Client: A cysteine sits in a loop of this site, among leucines, prolines and a phenylalanine. What kind of binder suits it? The target is a bacterial Mut7-C RNAse domain-containing protein.

Target sequence: MKQSRELRFSAERTLGKLAKWLRILGFDTSFEPETDGQPYIEPGRIQLTRIRDRKKDKLPEKRIFITSDHYIEQLRQVLQSLKIEPLELCPFSRCIRCNHLIEMADKTDVLGKVPDFIWETHDVFHICRRCNKIYWPGSHTKRSLDNIQRLFDD

Starting minibinder, 87 residues: SKEELRESGKKFLKLGKKGKPDFREVFKNVKDLSEEEREVFRDFLRKVFKEAGKEEYANLSDEELSEKILEPKGYLIFIKKVVLLLF

Co-folded model of the target and the binder:
């Protein structure tokens, strides 16, 4: 891997599910509430929006205008518009709740913080140190992988 | 075996930033790894391909293995196994 870009996104309020899935794919994605009708664009982030606004057209920030109402098509549009390759994906590396990178946790450190059945049947855990959400492999992981595979099957 | 793959995967994740699962950083910094750490890296890759039914990939030379994992198809196989085992 000679060079990789750091793609960071800012998703407007109406694109919450798109933001979640970009985080699932491993991309740093802020999801901001609307504030007084003004765009909230952190410098260096690619803006994801469903609204064309002449005032926004004067901004130097890169934008993608999302055209579909369906989140899979929205996600496909983002991937295609930026020509994102599979090597740029790092699925499940980010907390879907708070956007921070998660960390591998010792099993003893999560005792009492997950259901006993889960603790007894799993030996790999990750934790978000920002919001303390704990992650482990499960059925939703498999379903998410099926969706990820469909993004590149065509 | 799946147990061996999972243990190898745990070791692989520890090559990143203090156990963080952003394994793109591992690929990015492979040249900075010690020889012992590079063996952990290659061992996990070979086990992933073997478990995916791609045994011919698991038997590639070190250089060829590195090229194969960087191809879109190879990488998608890799991330699928990593996610199912560890996340």
């Amino acid at each position: 891997m000679k060079q990789s870009r750091e793609l960071r996104f800012s998703a407007e309020r109406t694109l919450g599910k798109l933001a979640k899935w970009l985080r699932i794919l491993g991309f740093d994605t802020s999801f901001e509430p609307e504030t007084d009708g003004q765009p909230y664009i952190e410098p260096g982030r690619i803006q994801l929006t469903r609204i064309r606004d002449r005032k926004k057209d004067k901004l130097p920030e890169k934008r993608i205008f999302i055209t579909s109402d369906h989140y899979i098509e929205q996600l496909r549009q983002v991937l295609q518009s930026l020509k994102i390759e599979p090597l740029e994906l790092c699925p499940f590396s980010r907390c879907i709740r708070c956007n921070h990178l998660i960390e591998m946790a010792d099993k003893t450190d999560v005792l009492g913080k997950v259901p006993d059945f889960i603790w007894e049947t799993h030996d790999v855990f990750h934790i978000c140190r920002r919001c303390n959400k704990i992650y482990w492999p499960g059925s939703h992981t498999k379903r998410s992988l099926d969706n990820i595979q469909r993004l590149f099957d065509d | 075996s799946k147990e061996e793959l999972r243990e190898s995967g745990k070791k692989f994740l520890k090559l990143g930033k203090k156990g963080k699962p952003d394994f793109r950083e591992v690929f990015k910094n492979v040249k900075d790894l010690s020889e012992e750490e590079r063996e952990v890296f290659r061992d996990f890759l070979r086990k992933v391909f073997k478990e995916a039914g791609k045994e011919e990939y698991a038997n590639l030379s070190d250089e060829e293995l590195s090229e194969k994992i960087l191809e879109p198809k190879g990488y998608l196989i890799f991330i699928k196994k990593v996610v199912l085992l560890l996340f």

Consultant: That is the target's Cys90. Every structure and outcome here is a computed prediction, unconfirmed by experiment. Each variant changes the binder and is compared with the current lead, initially the starting design.

Client: What does leucine 76 to asparagine do in helix 6?

Consultant: It ranks worse. Leucine rests against the target's Pro86 and Phe152, whereas asparagine only grazes its Gln149. A polar amide probably covers that greasy patch poorly.

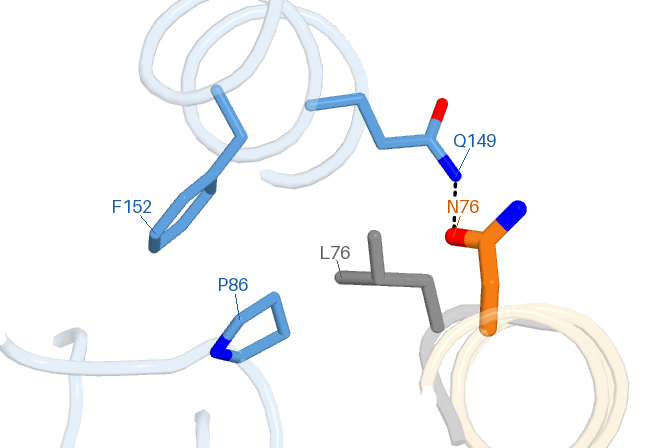
Leucine 76 to asparagine, with the old side chain gray, the new one orange, and target Pro86, Gln149 and Phe152 blue. These views use one predicted model apiece and draw its polar contacts as dashes; a bond that most other predictions lack is treated as absent in the text.

Client: And isoleucine 79 to lysine, one turn along?

Consultant: That is predicted to be very harmful. Isoleucine lies against target Pro91, and the variant has no reliable placement. Burying a charge there may be the cause.

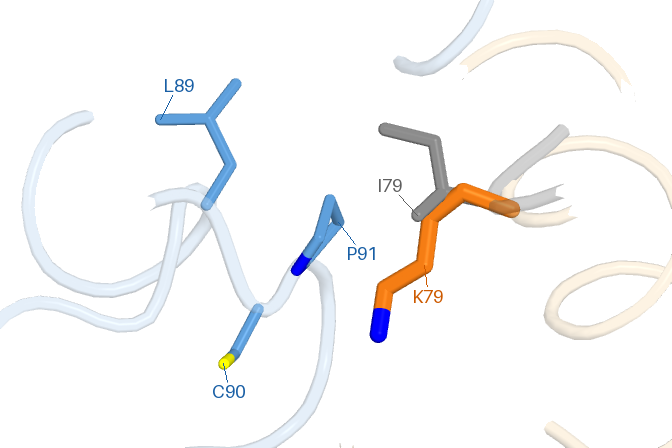
Isoleucine 79 to lysine, beside target Leu89, Cys90 and Pro91.

Client: What about tyrosine 75 to phenylalanine, in the same helix?

Consultant: The predicted effect is negative. The ring still meets target Pro86 and Leu87, but the hydrogen bond to the backbone of target Leu89 disappears with the hydroxyl, suggesting that this bond matters.

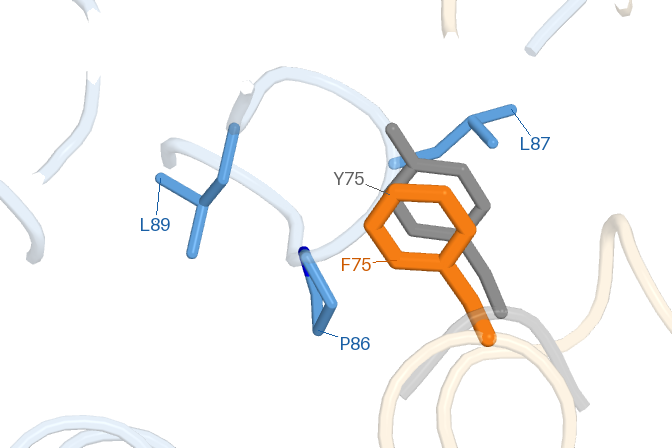
Tyrosine 75 to phenylalanine, with target Pro86, Leu87 and Leu89.

Client: How does leucine 86 to isoleucine fare, at that helix's end?

Consultant: It is expected to hurt. Contact with target Val124 survives, but a backbone hydrogen bond to target His126 is lost. Isoleucine branches next to the backbone, which may distort the helix end.

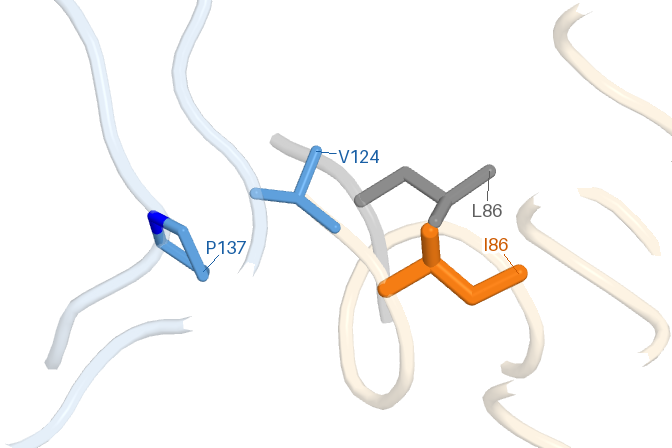
Leucine 86 to isoleucine, near target Val124 and Pro137.

Client: Suppose we pair lysine 10 to threonine in helix 1 with lysine 80 to alanine in helix 6?

Consultant: The pair ranks far worse. Binder Lys10 forms a salt bridge with target Asp123 and touches Val124 beside it; threonine holds neither. Binder Ala80 settles against target Leu145, but the binder shifts and helix 1 sheds further contacts. The lost salt bridge is a plausible cause, though neither change is isolated.

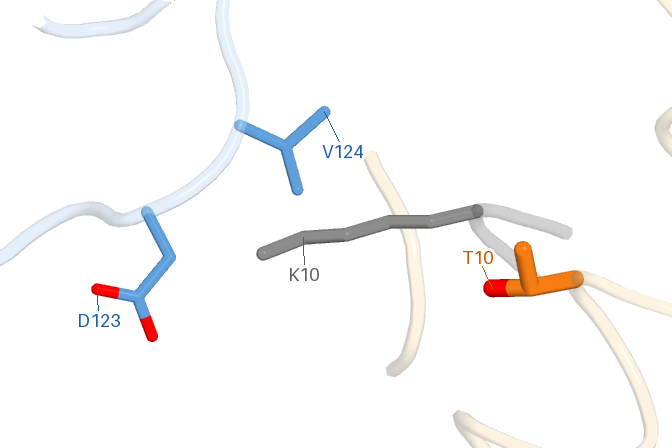
Lysine 10 to threonine, with target Asp123 and Val124.

Client: And leucine 85 to tryptophan with leucine 86 to valine, in helix 6?

Consultant: The predicted effect is strongly negative. Binder Leu85 only skims target Pro137, while binder Leu86 engages target Val124 and His126. The variant has no dependable pose, so tryptophan's bulk and valine's isoleucine-like branching remain only suspects.

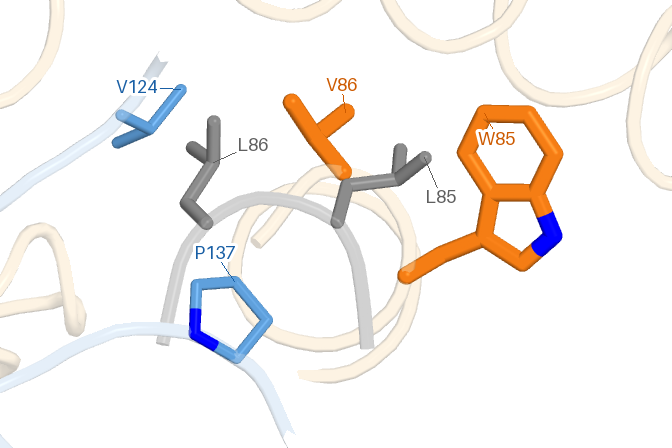
Leucine 86 to valine and leucine 85 to tryptophan, laid onto the earlier design's pose near target Val124 and Pro137.

Client: What happens with arginine 24 to histidine, in helix 2?

Consultant: This is predicted to be harmful. Arginine hydrogen-bonds to the target backbone at Gly26 and Glu88 and leans on target Cys90. Histidine bonds to the target backbone at Leu87 and Leu89 instead, and both it and binder Asp22 lose the cysteine. Arginine's reach may be what counts.

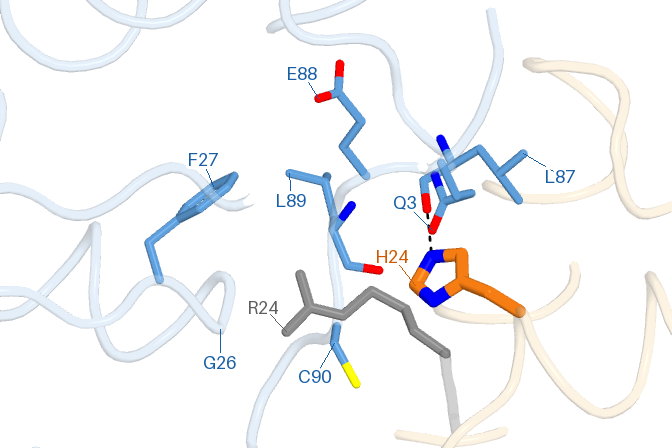
Arginine 24 to histidine, among target Gly26, Leu87, Glu88, Leu89 and Cys90.

Client: And lysine 14 to methionine, in helix 1?

Consultant: It ranks about the same and is not kept. Either side chain merely brushes target Met104, so a greasier one probably has little to gain.

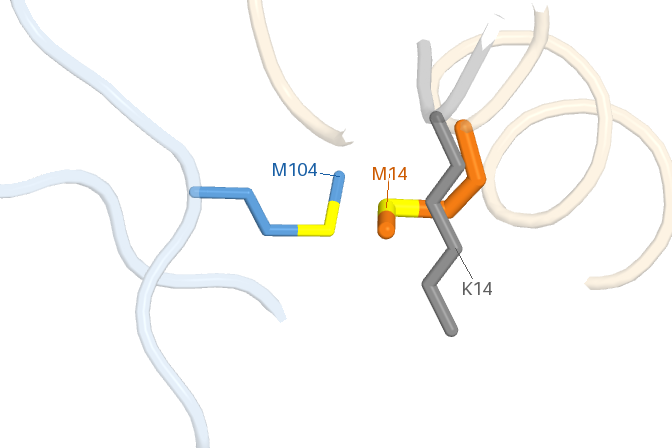
Lysine 14 to methionine, near target Met104.

Client: What of two loop changes, glycine 19 to serine and glutamate 71 to asparagine?

Consultant: Together they are predicted to be harmless, but the current lead stays. Glycine's backbone hydrogen bond with target Met104 gives way to a faint touch on target Leu101. Binder position 71 goes from no stable contact to grazing target Leu87. That hydrogen bond appears dispensable here.

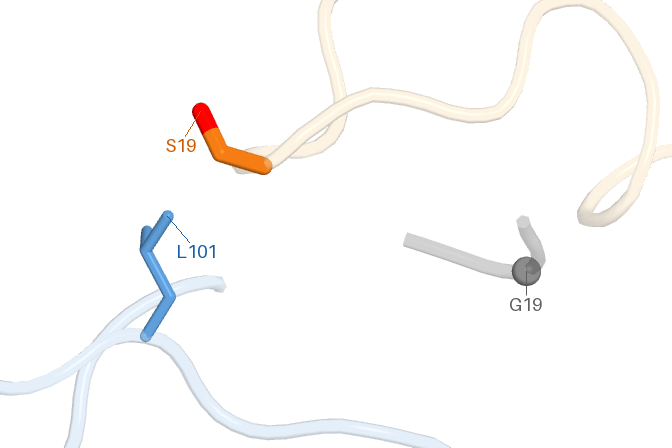
Glycine 19 to serine near target Leu101, with the old binder laid onto the new pose.

Client: How about arginine 6 to glutamine in helix 1, plus leucine 70 to phenylalanine in helix 5?

Consultant: They are expected to hurt badly. The arginine pairs with target Asp123, and the leucine sits against target Leu87. Lost charge or added bulk could be responsible, but the variant's placement is too uncertain to tell.

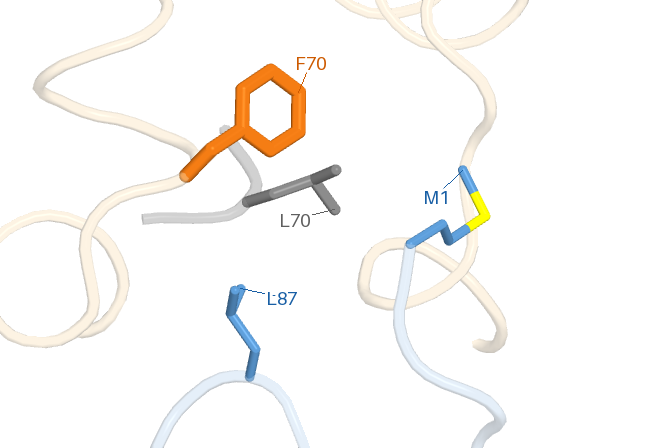
Leucine 70 to phenylalanine, with target Met1 and Leu87.

Client: And leucine 86 to phenylalanine?

Consultant: This ranks better and becomes the current lead. Phenylalanine keeps both the contact with target Val124 and the backbone hydrogen bond to target His126. Like leucine, it avoids branching next to the backbone, which may suit this position. No new contact explains the gain.

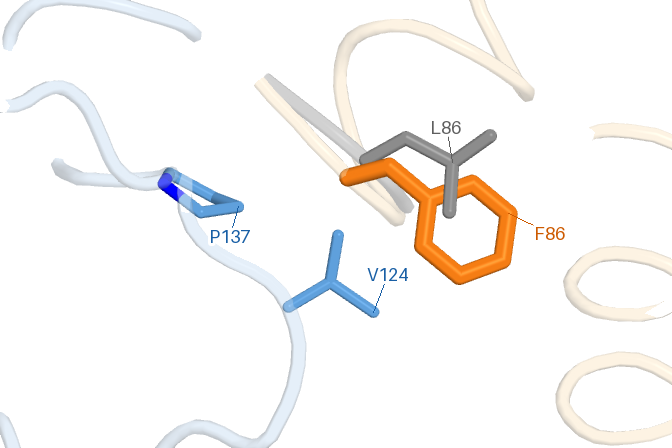
Leucine 86 to phenylalanine, near target Val124 and Pro137.

Client: On that lead, what do lysine 10 to histidine and leucine 76 to glycine do?

Consultant: Their predicted effect is strongly negative. Histidine loses the salt bridge to target Asp123, while glycine leaves target Pro86 and scarcely reaches target Phe152. Glycine may also loosen helix 6. Either change could account for the drop.

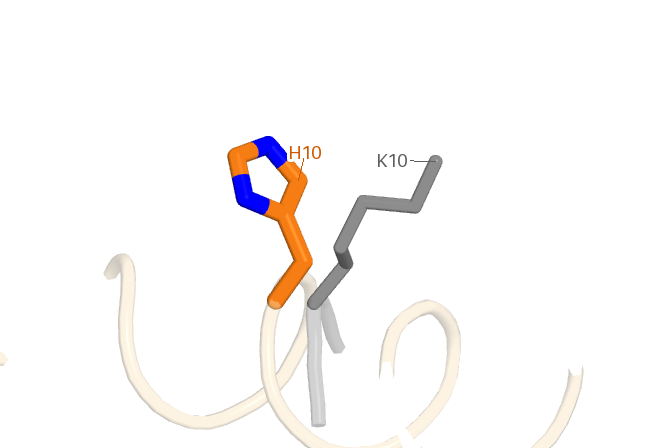
Lysine 10 to histidine, with the old binder laid onto the new pose and no target residue close enough to draw.

Client: What about leucine 76 to tyrosine with leucine 84 to phenylalanine, both in helix 6?

Consultant: That variant ranks far worse. Binder Leu76 fits against target Pro86 and Phe152, and binder Leu84 against target Lys142 and Leu145. The rings may crowd those surfaces, but there is no trustworthy pose to show it.

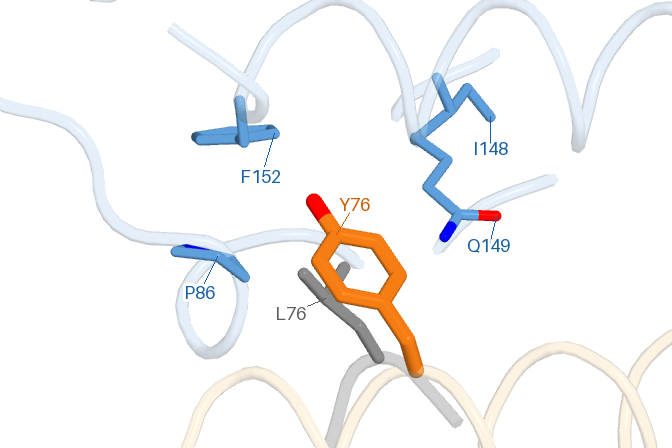
Leucine 76 to tyrosine, with target Pro86, Ile148, Gln149 and Phe152.

Client: And leucine 70 to lysine?

Consultant: The predicted effect is neutral, so leucine stays. Its contact with target Leu87 dwindles to a graze with lysine, suggesting that this contact contributes little.

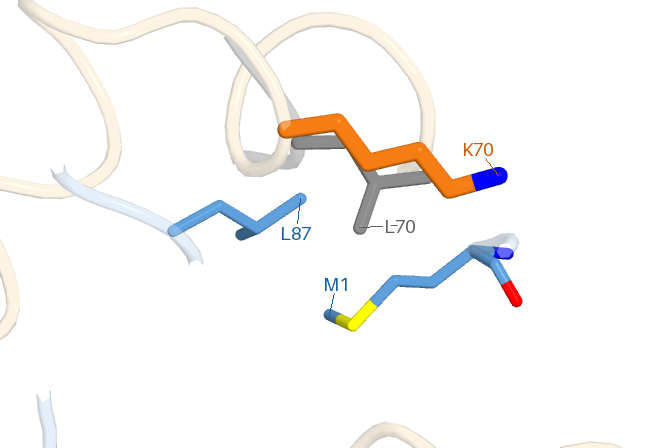
Leucine 70 to lysine, with target Met1 and Leu87.

Client: How do lysine 20 to arginine, in the loop after helix 1, and lysine 28 to leucine, in helix 2, fare?

Consultant: They are expected to help, and both join the current lead. Binder Lys20 only skims target Glu103; arginine lies across target Ser93, Leu101 and Ile102, hydrogen-bonding to the backbone of the last. Nearby, binder Lys18 gains a salt bridge with target Glu103 and a backbone hydrogen bond with target Met104. Binder position 28 hardly meets the target either way, so arginine's broad guanidinium group is the likelier contributor, though no variant separates the two.

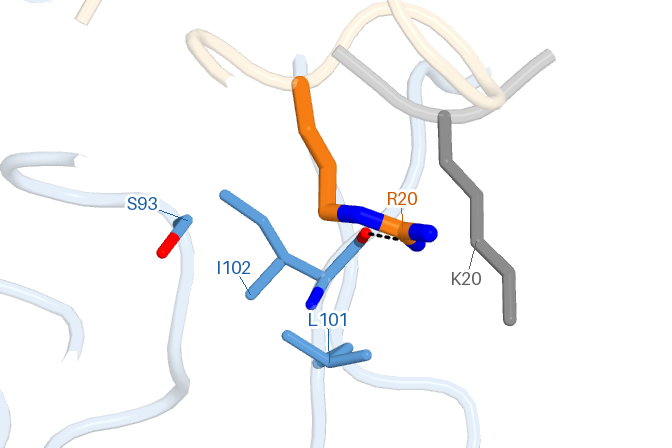
Lysine 20 to arginine beside target Ser93, Leu101 and Ile102, with the old binder laid onto the new pose.

Client: And valine 30 to proline, in a loop, with leucine 84 to glutamate?

Consultant: The ranking is about level, and neither is carried forward. Binder position 30 has no lasting target contact before or after. Glutamate still rests on target Leu145, perhaps through its nonpolar stem.

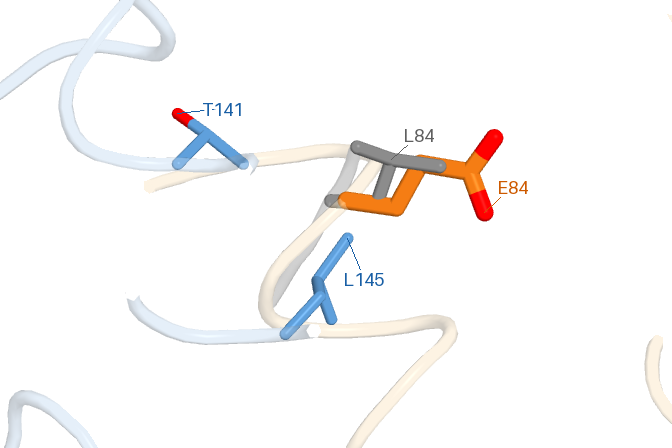
Leucine 84 to glutamate, near target Thr141 and Leu145.

Client: Which design is best overall?

Consultant: The one combining leucine 86 to phenylalanine, lysine 20 to arginine and lysine 28 to leucine. It ranks far better than the start, and its interface is confidently predicted.

Final sequence: SKEELRESGKKFLKLGKKGRPDFREVFLNVKDLSEEEREVFRDFLRKVFKEAGKEEYANLSDEELSEKILEPKGYLIFIKKVVLLFF

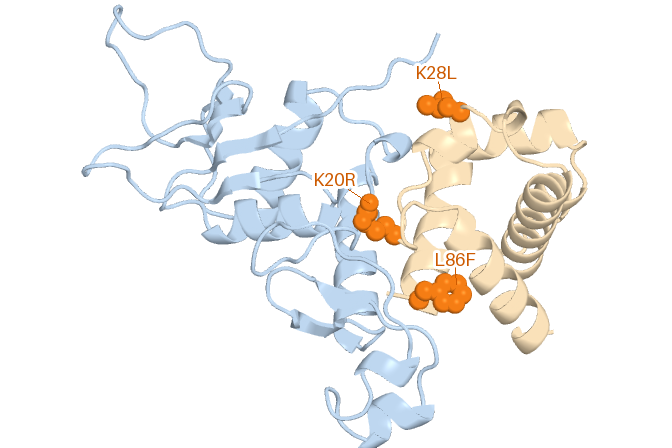
The whole final complex, with the target pale blue, the binder pale orange and side chains that differ from the start as orange spheres.

Client: So what does this target want from a binder?

Consultant: The predictions favor a largely hydrophobic face on helix 6: Leu76 against target Pro86 and Phe152, Ile79 against target Pro91, and Tyr75 offering its hydroxyl to the backbone of target Leu89. At binder position 86, beside target Val124, they prefer phenylalanine to leucine, and leucine to isoleucine. Binder Val83 and Phe87 cover target Phe92, though no variant probes them.

Around that face, they favor long, positive side chains: Arg6 and Lys10 toward target Asp123, Arg20 along target Leu101 and Ile102, and Arg24 by the target's cysteine loop. Of these, only Arg24 is supported by a single change.

They disfavor a small polar residue at binder position 76, lysine at 79, removing the hydroxyl at 75, and branching next to the backbone at 86. Enlarging 76 and 84 together also fares poorly, while methionine at 14 and lysine at 70 appear tolerated.